# Designing a minibinder against Neuromedin U

The target is a bacterial protein annotated as Neuromedin U.

Target sequence: MRTLPGVIGLLMLLPAISQADEPDAIEKATNPLHLSTSVAVQDYYTPELYGSDRHTNDTLFRATVPVAANDWVPVPQILRMTVPLATRPQPQGYSTGLGDINLFDIFLLKQDGVRIGVGPLITASTASEDELGSGKWQAGLSAIVMKSTPQWMAGTLVQWQKSFAGDDARRDVETATFQPIVIYKLPQGWYLRTSGIWSFNRENDDYYIPVGLGGGRAWKMGGNVVSAFIEPQWTVAHQGDGVPKFTLFAGVSIVM

Starting binder sequence: MIAYEESDGYYYFYDNGLWYYFYVDKDDGKPYFYDYDDGKRPRDRDADYYRKRYKDVKFRFRRR

Every structure and every effect on binding described here comes from computation, not from experiment.

## The binder's central strands

The first candidate combines Y14I and R53G. Binder Y14 rests against target E131, while binder R53 only grazes target N204 and D206. The pair is predicted to make little difference, so the starting design remains the template, the best design so far. In a shifted pose, I14 lies against target D130, E131 and R170, but binder W19 loses its hydrogen bond to the backbone of target P89. Gains and losses may cancel.

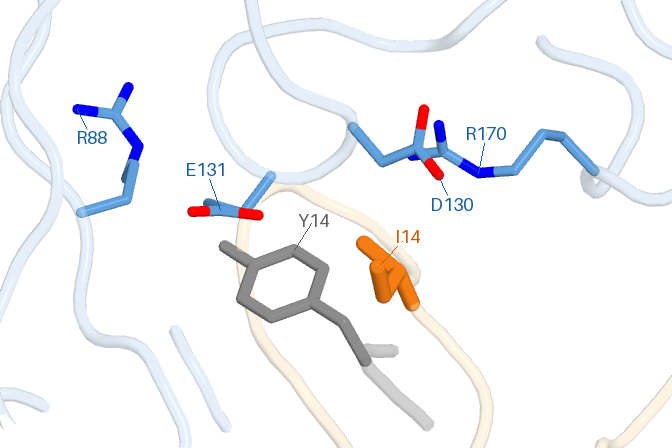
Y14I beside target R88, D130, E131 and R170, with the old side chain gray, the new one orange and target residues blue. Here and below, any dashes link polar atoms that lie close in one sampled model; the text follows the consensus of the predictions, so the two can differ.

Y21V shrinks a binder tyrosine that just reaches target P91. Predicted binding hardly moves, and the template stays. Valine makes no lasting contact, suggesting that the ring adds little to the interface.

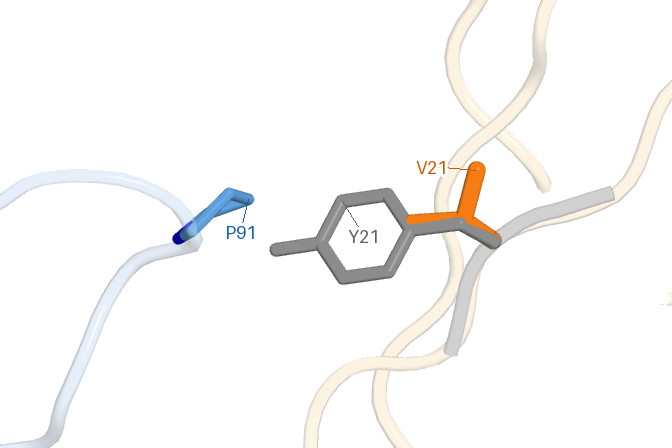
Y21V near target P91.

Next come W19R and R43D. Binder W19 bonds to the backbone of target P89 and lies against Q90, P91 and E131; binder R43 has no stable partner. The target is expected to find this a looser partner, and the pair is dropped. No reliable pose emerges. Arginine may be a poor substitute for a broad ring against proline, though the charge reversal at 43 could also matter.

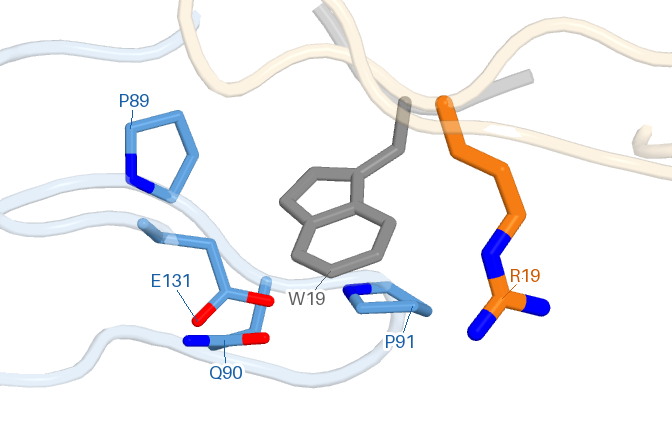
W19R with target P89, Q90, P91 and E131.

W19H puts a smaller ring at the same site, alongside R64S, which removes the binder's hydrogen bond to target Q90 and salt bridge to E131. The modelled interaction is disfavoured, so the template stands. Again the binder cannot be placed with confidence, and either loss could be responsible.

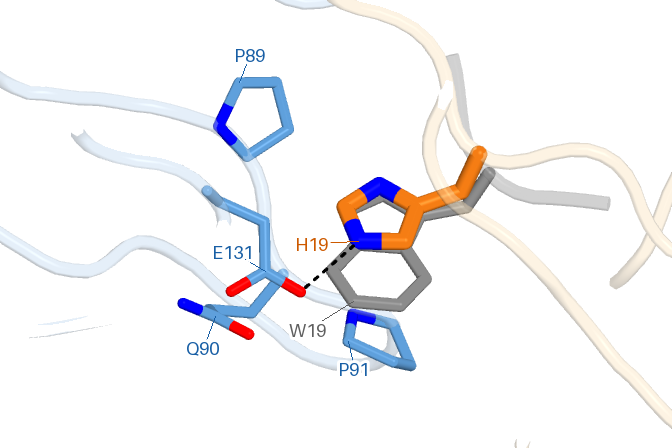
W19H with target P89, Q90, P91 and E131.

## Around the edges of the interface

R41Y and R45M replace a binder arginine that brushes target G51 and another that pairs with target D241. In the model, this seems not to matter for binding, and neither is kept. M45 loses touch with the target, while Y41 settles on P91 and bonds to the backbone of P91 and Q92, perhaps compensating.

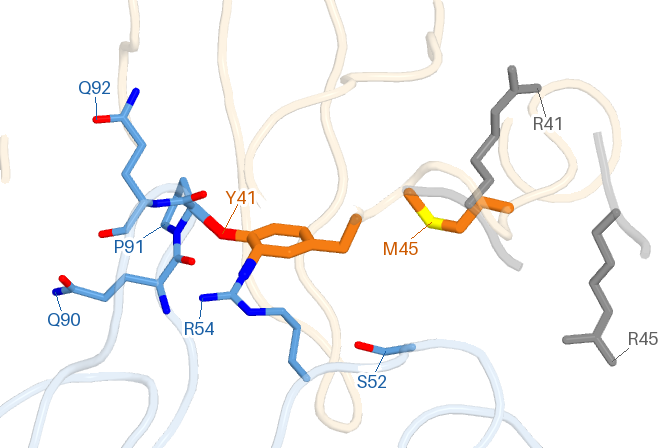
R41Y and R45M near target S52, R54, Q90, P91 and Q92, with the old binder laid onto the new pose.

R60E reverses the charge of a binder residue that forms a salt bridge with target D168 and rests on A169. Computed binding is about level, and the template holds. E60 keeps only the A169 contact, so this bridge appears dispensable.

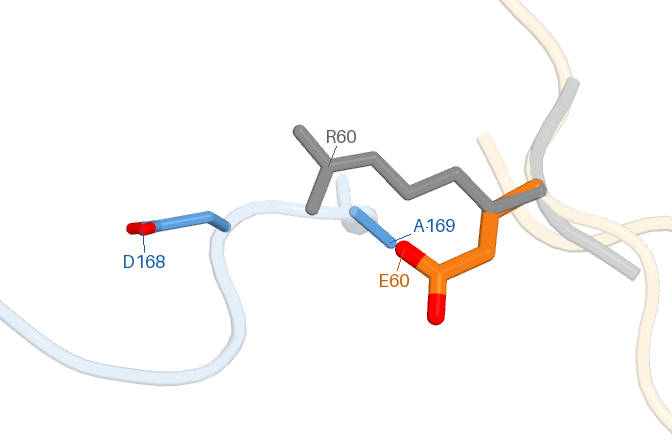
R60E beside target D168 and A169.

The next candidate carries I2V and D35K. Binder I2 sits against target A169 and R170, whereas D35 has no steady contact. The target is predicted to find this a tighter partner, and it becomes the template. V2 touches only lightly, but K35 bonds to the backbone of target G51. Nearby, binder Y36 meets target P91 and binder D38 pairs with target R54. Lysine can donate a hydrogen bond to a backbone carbonyl, as aspartate cannot, although neither change is tested alone.

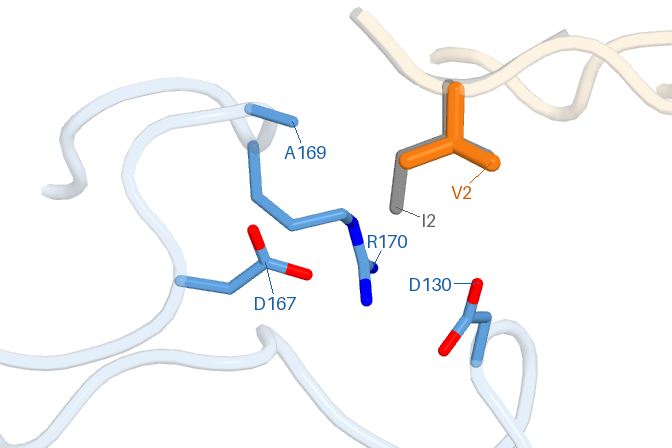
I2V near target D130, D167, A169 and R170.

D15Q removes the binder charge paired with target R171, and W19N removes the ring lying along target P89 to P91. The modelled interaction is strongly disfavoured, and both are discarded. No trustworthy pose is found. Every W19 replacement so far shares this result, which points to the tryptophan, though each comes with a second change.

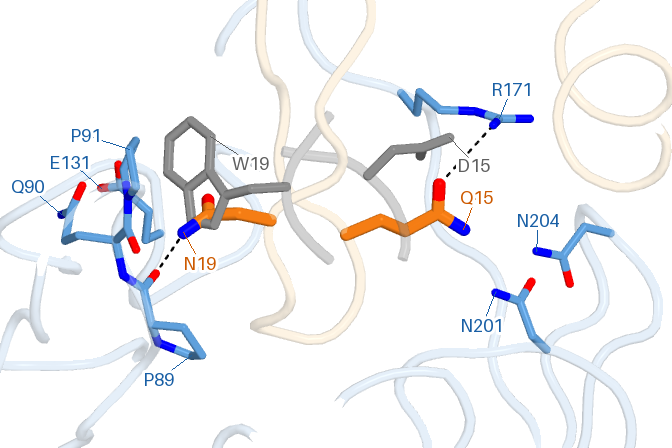
W19N and D15Q with target P89, Q90, P91, E131, R171, N201 and N204.

D56E lengthens an acidic side chain on the binder's helix that makes no regular target contact. It seems not to affect predicted binding and is left out. Glutamate also finds no partner, as might be expected this far from the target.

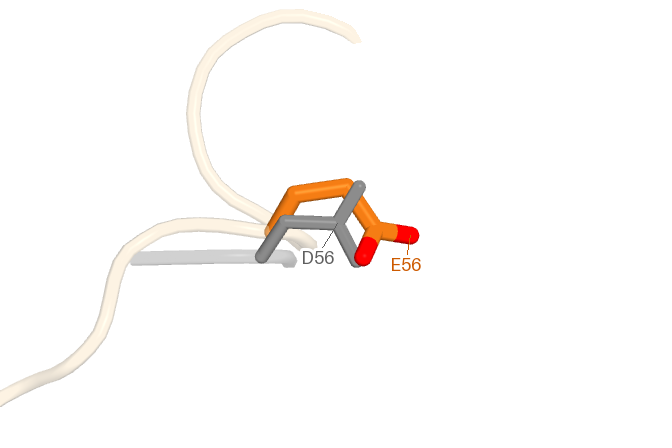
D56E, with no target residue close enough to draw.

## The binder's ends and neighbouring strands

R62Y replaces the binder arginine paired with target D167. Computed binding decreases, so arginine stays. Y62 makes no stable contact, and binder R60 switches from target D168 to D167. A new hydrogen bond from binder D37 to target S52 apparently does not offset the loss of positive charge beside these acids.

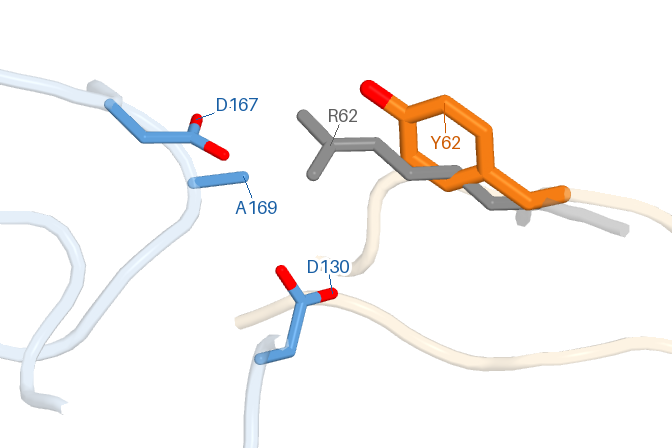
R62Y near target D130, D167 and A169.

Y14K and R64Y both alter contacts with target E131: binder Y14 leans on it, and binder R64 forms salt bridges with it and E129. The target is expected to find this a much looser partner, and the template is retained. The pose is too uncertain to interpret. Since isoleucine was tolerated at 14, that position may need nonpolar bulk, or the missing arginine may be the larger cost.

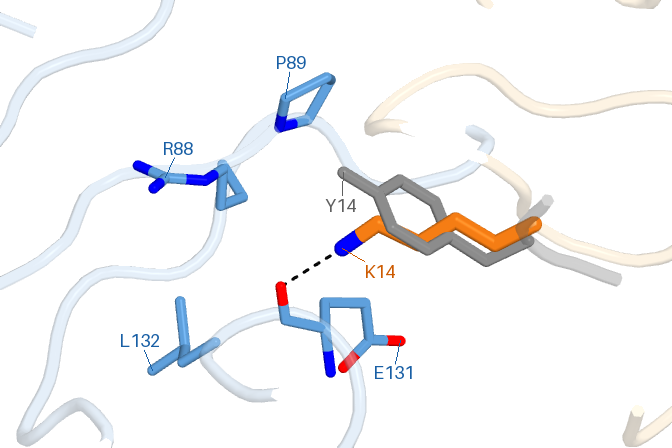
Y14K near target R88, P89, E131 and L132.

M1Q is paired with R60K. Binder M1 makes a backbone hydrogen bond with target A169 and rests on R171, while binder R60 pairs with target D168. The predicted interaction is disfavoured, and neither change survives. Q1 keeps the backbone bond but loses R171; K60 touches A169 without the salt bridge. R60E lost that bridge harmlessly, so suspicion falls tentatively on the methionine's removal.

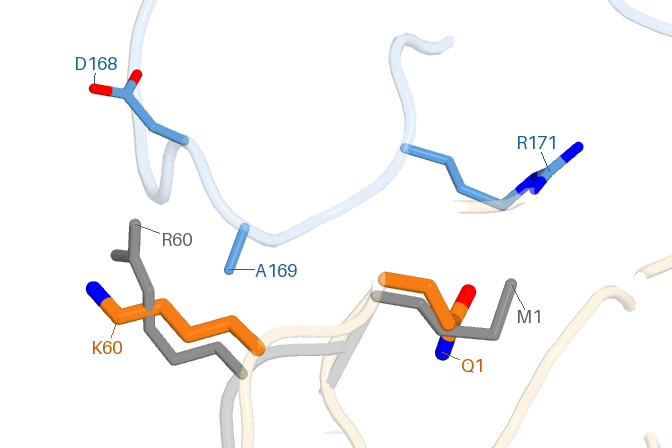
M1Q and R60K with target D168, A169 and R171.

## The target loops around G51, P91 and D241

L18V shortens a binder leucine that touches target G51, D241 and G242. This seems to hurt modelled binding, so leucine stays. V18 reaches only D241, although binder R62 gains a salt bridge with target D130. Valine is probably too short to span both loops.

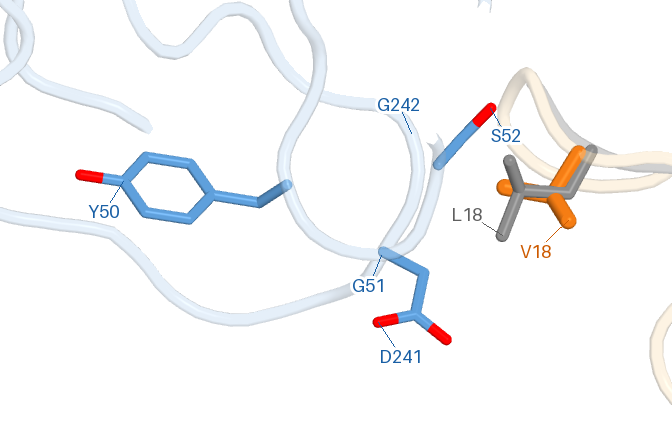
L18V with target Y50, G51, S52, D241 and G242.

Y12M exchanges the binder ring resting on target P91 for a flexible nonpolar chain. Computed binding increases, making this the new template. M12 still meets P91, and the gains lie elsewhere: binder N16 bonds to the backbone of target D241, binder L18 reaches target S52, and binder R53 pairs with target D206. Methionine may let the binder seat a little differently.

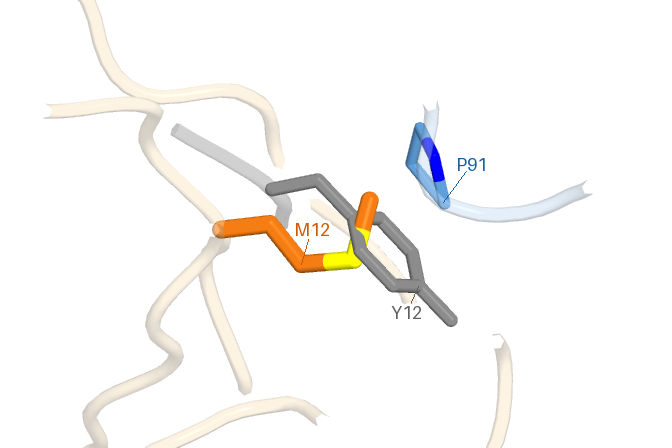
Y12M against target P91.

L18H and R53K follow, changing the binder leucine against target S52, D241 and G242 and the arginine paired with target D206. The target is predicted to find this a far looser partner, and the pair is set aside. H18 keeps the leucine's contacts and bonds to the backbone of target Y50, while K53 turns to D241. However, binder K35 and Y36 let go of target G51 and P91. A polar ring may unsettle this region, but the contacts do not fully explain the size of the drop.

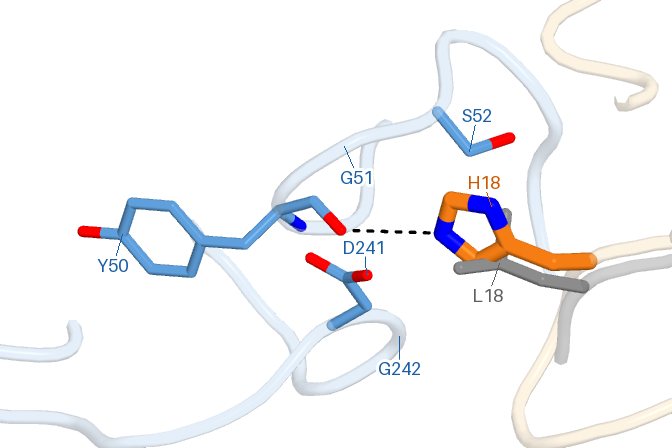
L18H with target Y50, G51, S52, D241 and G242.

M12Y restores the binder's tyrosine against target P91, together with V57G in a binder loop with no steady target contact. The modelled interaction is strongly favoured, and this becomes the template. The pose shifts: binder K35 leaves target G51 for a salt bridge with D241, binder Y36 bonds to the backbone of target P91, and binder D37 pairs with target R54. The contacts gained earlier by binder N16 and L18 disappear.

Only V57G separates this design from the earlier template with I2V and D35K, which points to glycine as the source of the gain. It still makes no stable target contact, so it may act by letting the binder's backbone bend differently.

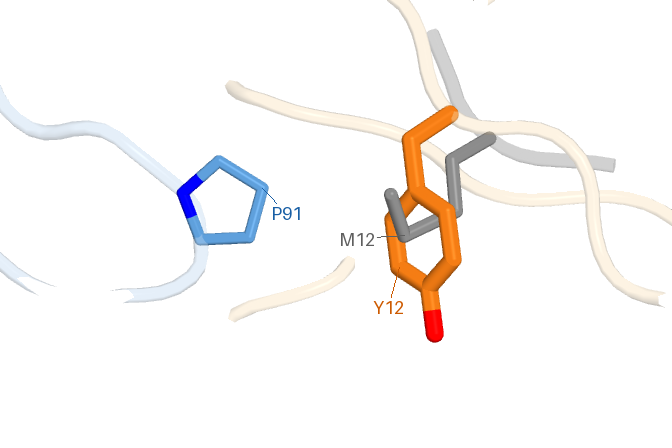
M12Y against target P91.

N16G comes with D37H. Binder N16 skims several target residues, including D241 and G242, while binder D37 bonds to target S52 and pairs with R54. Together they seem to hurt predicted binding and are not adopted. G16 still makes only glancing contact. H37 touches target S52 and bonds to the backbone of target D53, but the R54 salt bridge is gone, a plausible cost of removing the negative charge.

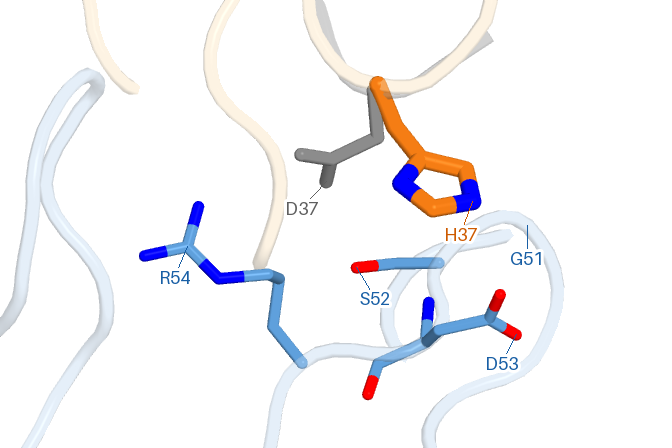
D37H with target G51, S52, D53 and R54.

## The complete interface

The best design carries I2V, D35K and V57G. It is predicted to bind far better than the starting design, with a confidently modelled interface.

Final binder sequence: MVAYEESDGYYYFYDNGLWYYFYVDKDDGKPYFYKYDDGKRPRDRDADYYRKRYKDGKFRFRRR

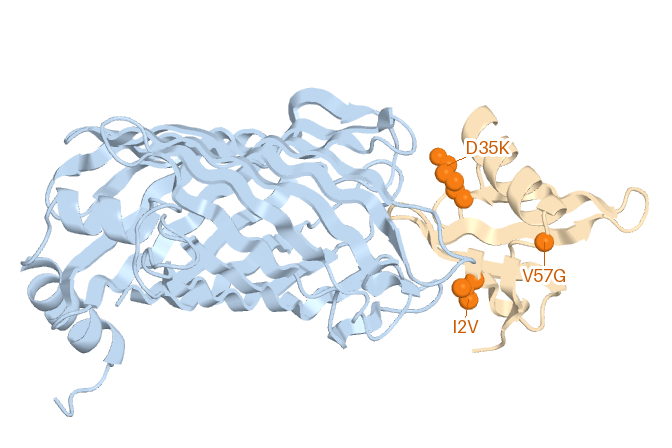
The final complex, with the target pale blue, the binder pale orange and side chains that differ from the start as orange spheres.

The predictions favour nonpolar surface against the target's P89 to P91 stretch, supplied by binder W19, Y36 and Y12, with methionine also suitable at 12. They favour leucine at binder position 18 against target D241 and G242, and probably tyrosine or isoleucine at 14 against target E131.

Around these contacts, the models favour complementary charges. Binder K35 meets target D241, R43 and R45 meet D206, R60 meets D167, and R64 meets E129 and E131. Binder D15 and D37 answer target R171 and R54. Not every bridge appears essential, as earlier templates tolerate changes at 45 and 60. Glycine is favoured at binder position 57, apparently for its effect on shape.

The predictions argue against shortening binder L18 or putting tyrosine in place of R62. With less certainty, because the changes come in pairs, they also discourage replacing W19 or M1, putting histidine at 18, and removing the charges at binder positions 15, 37 and 64.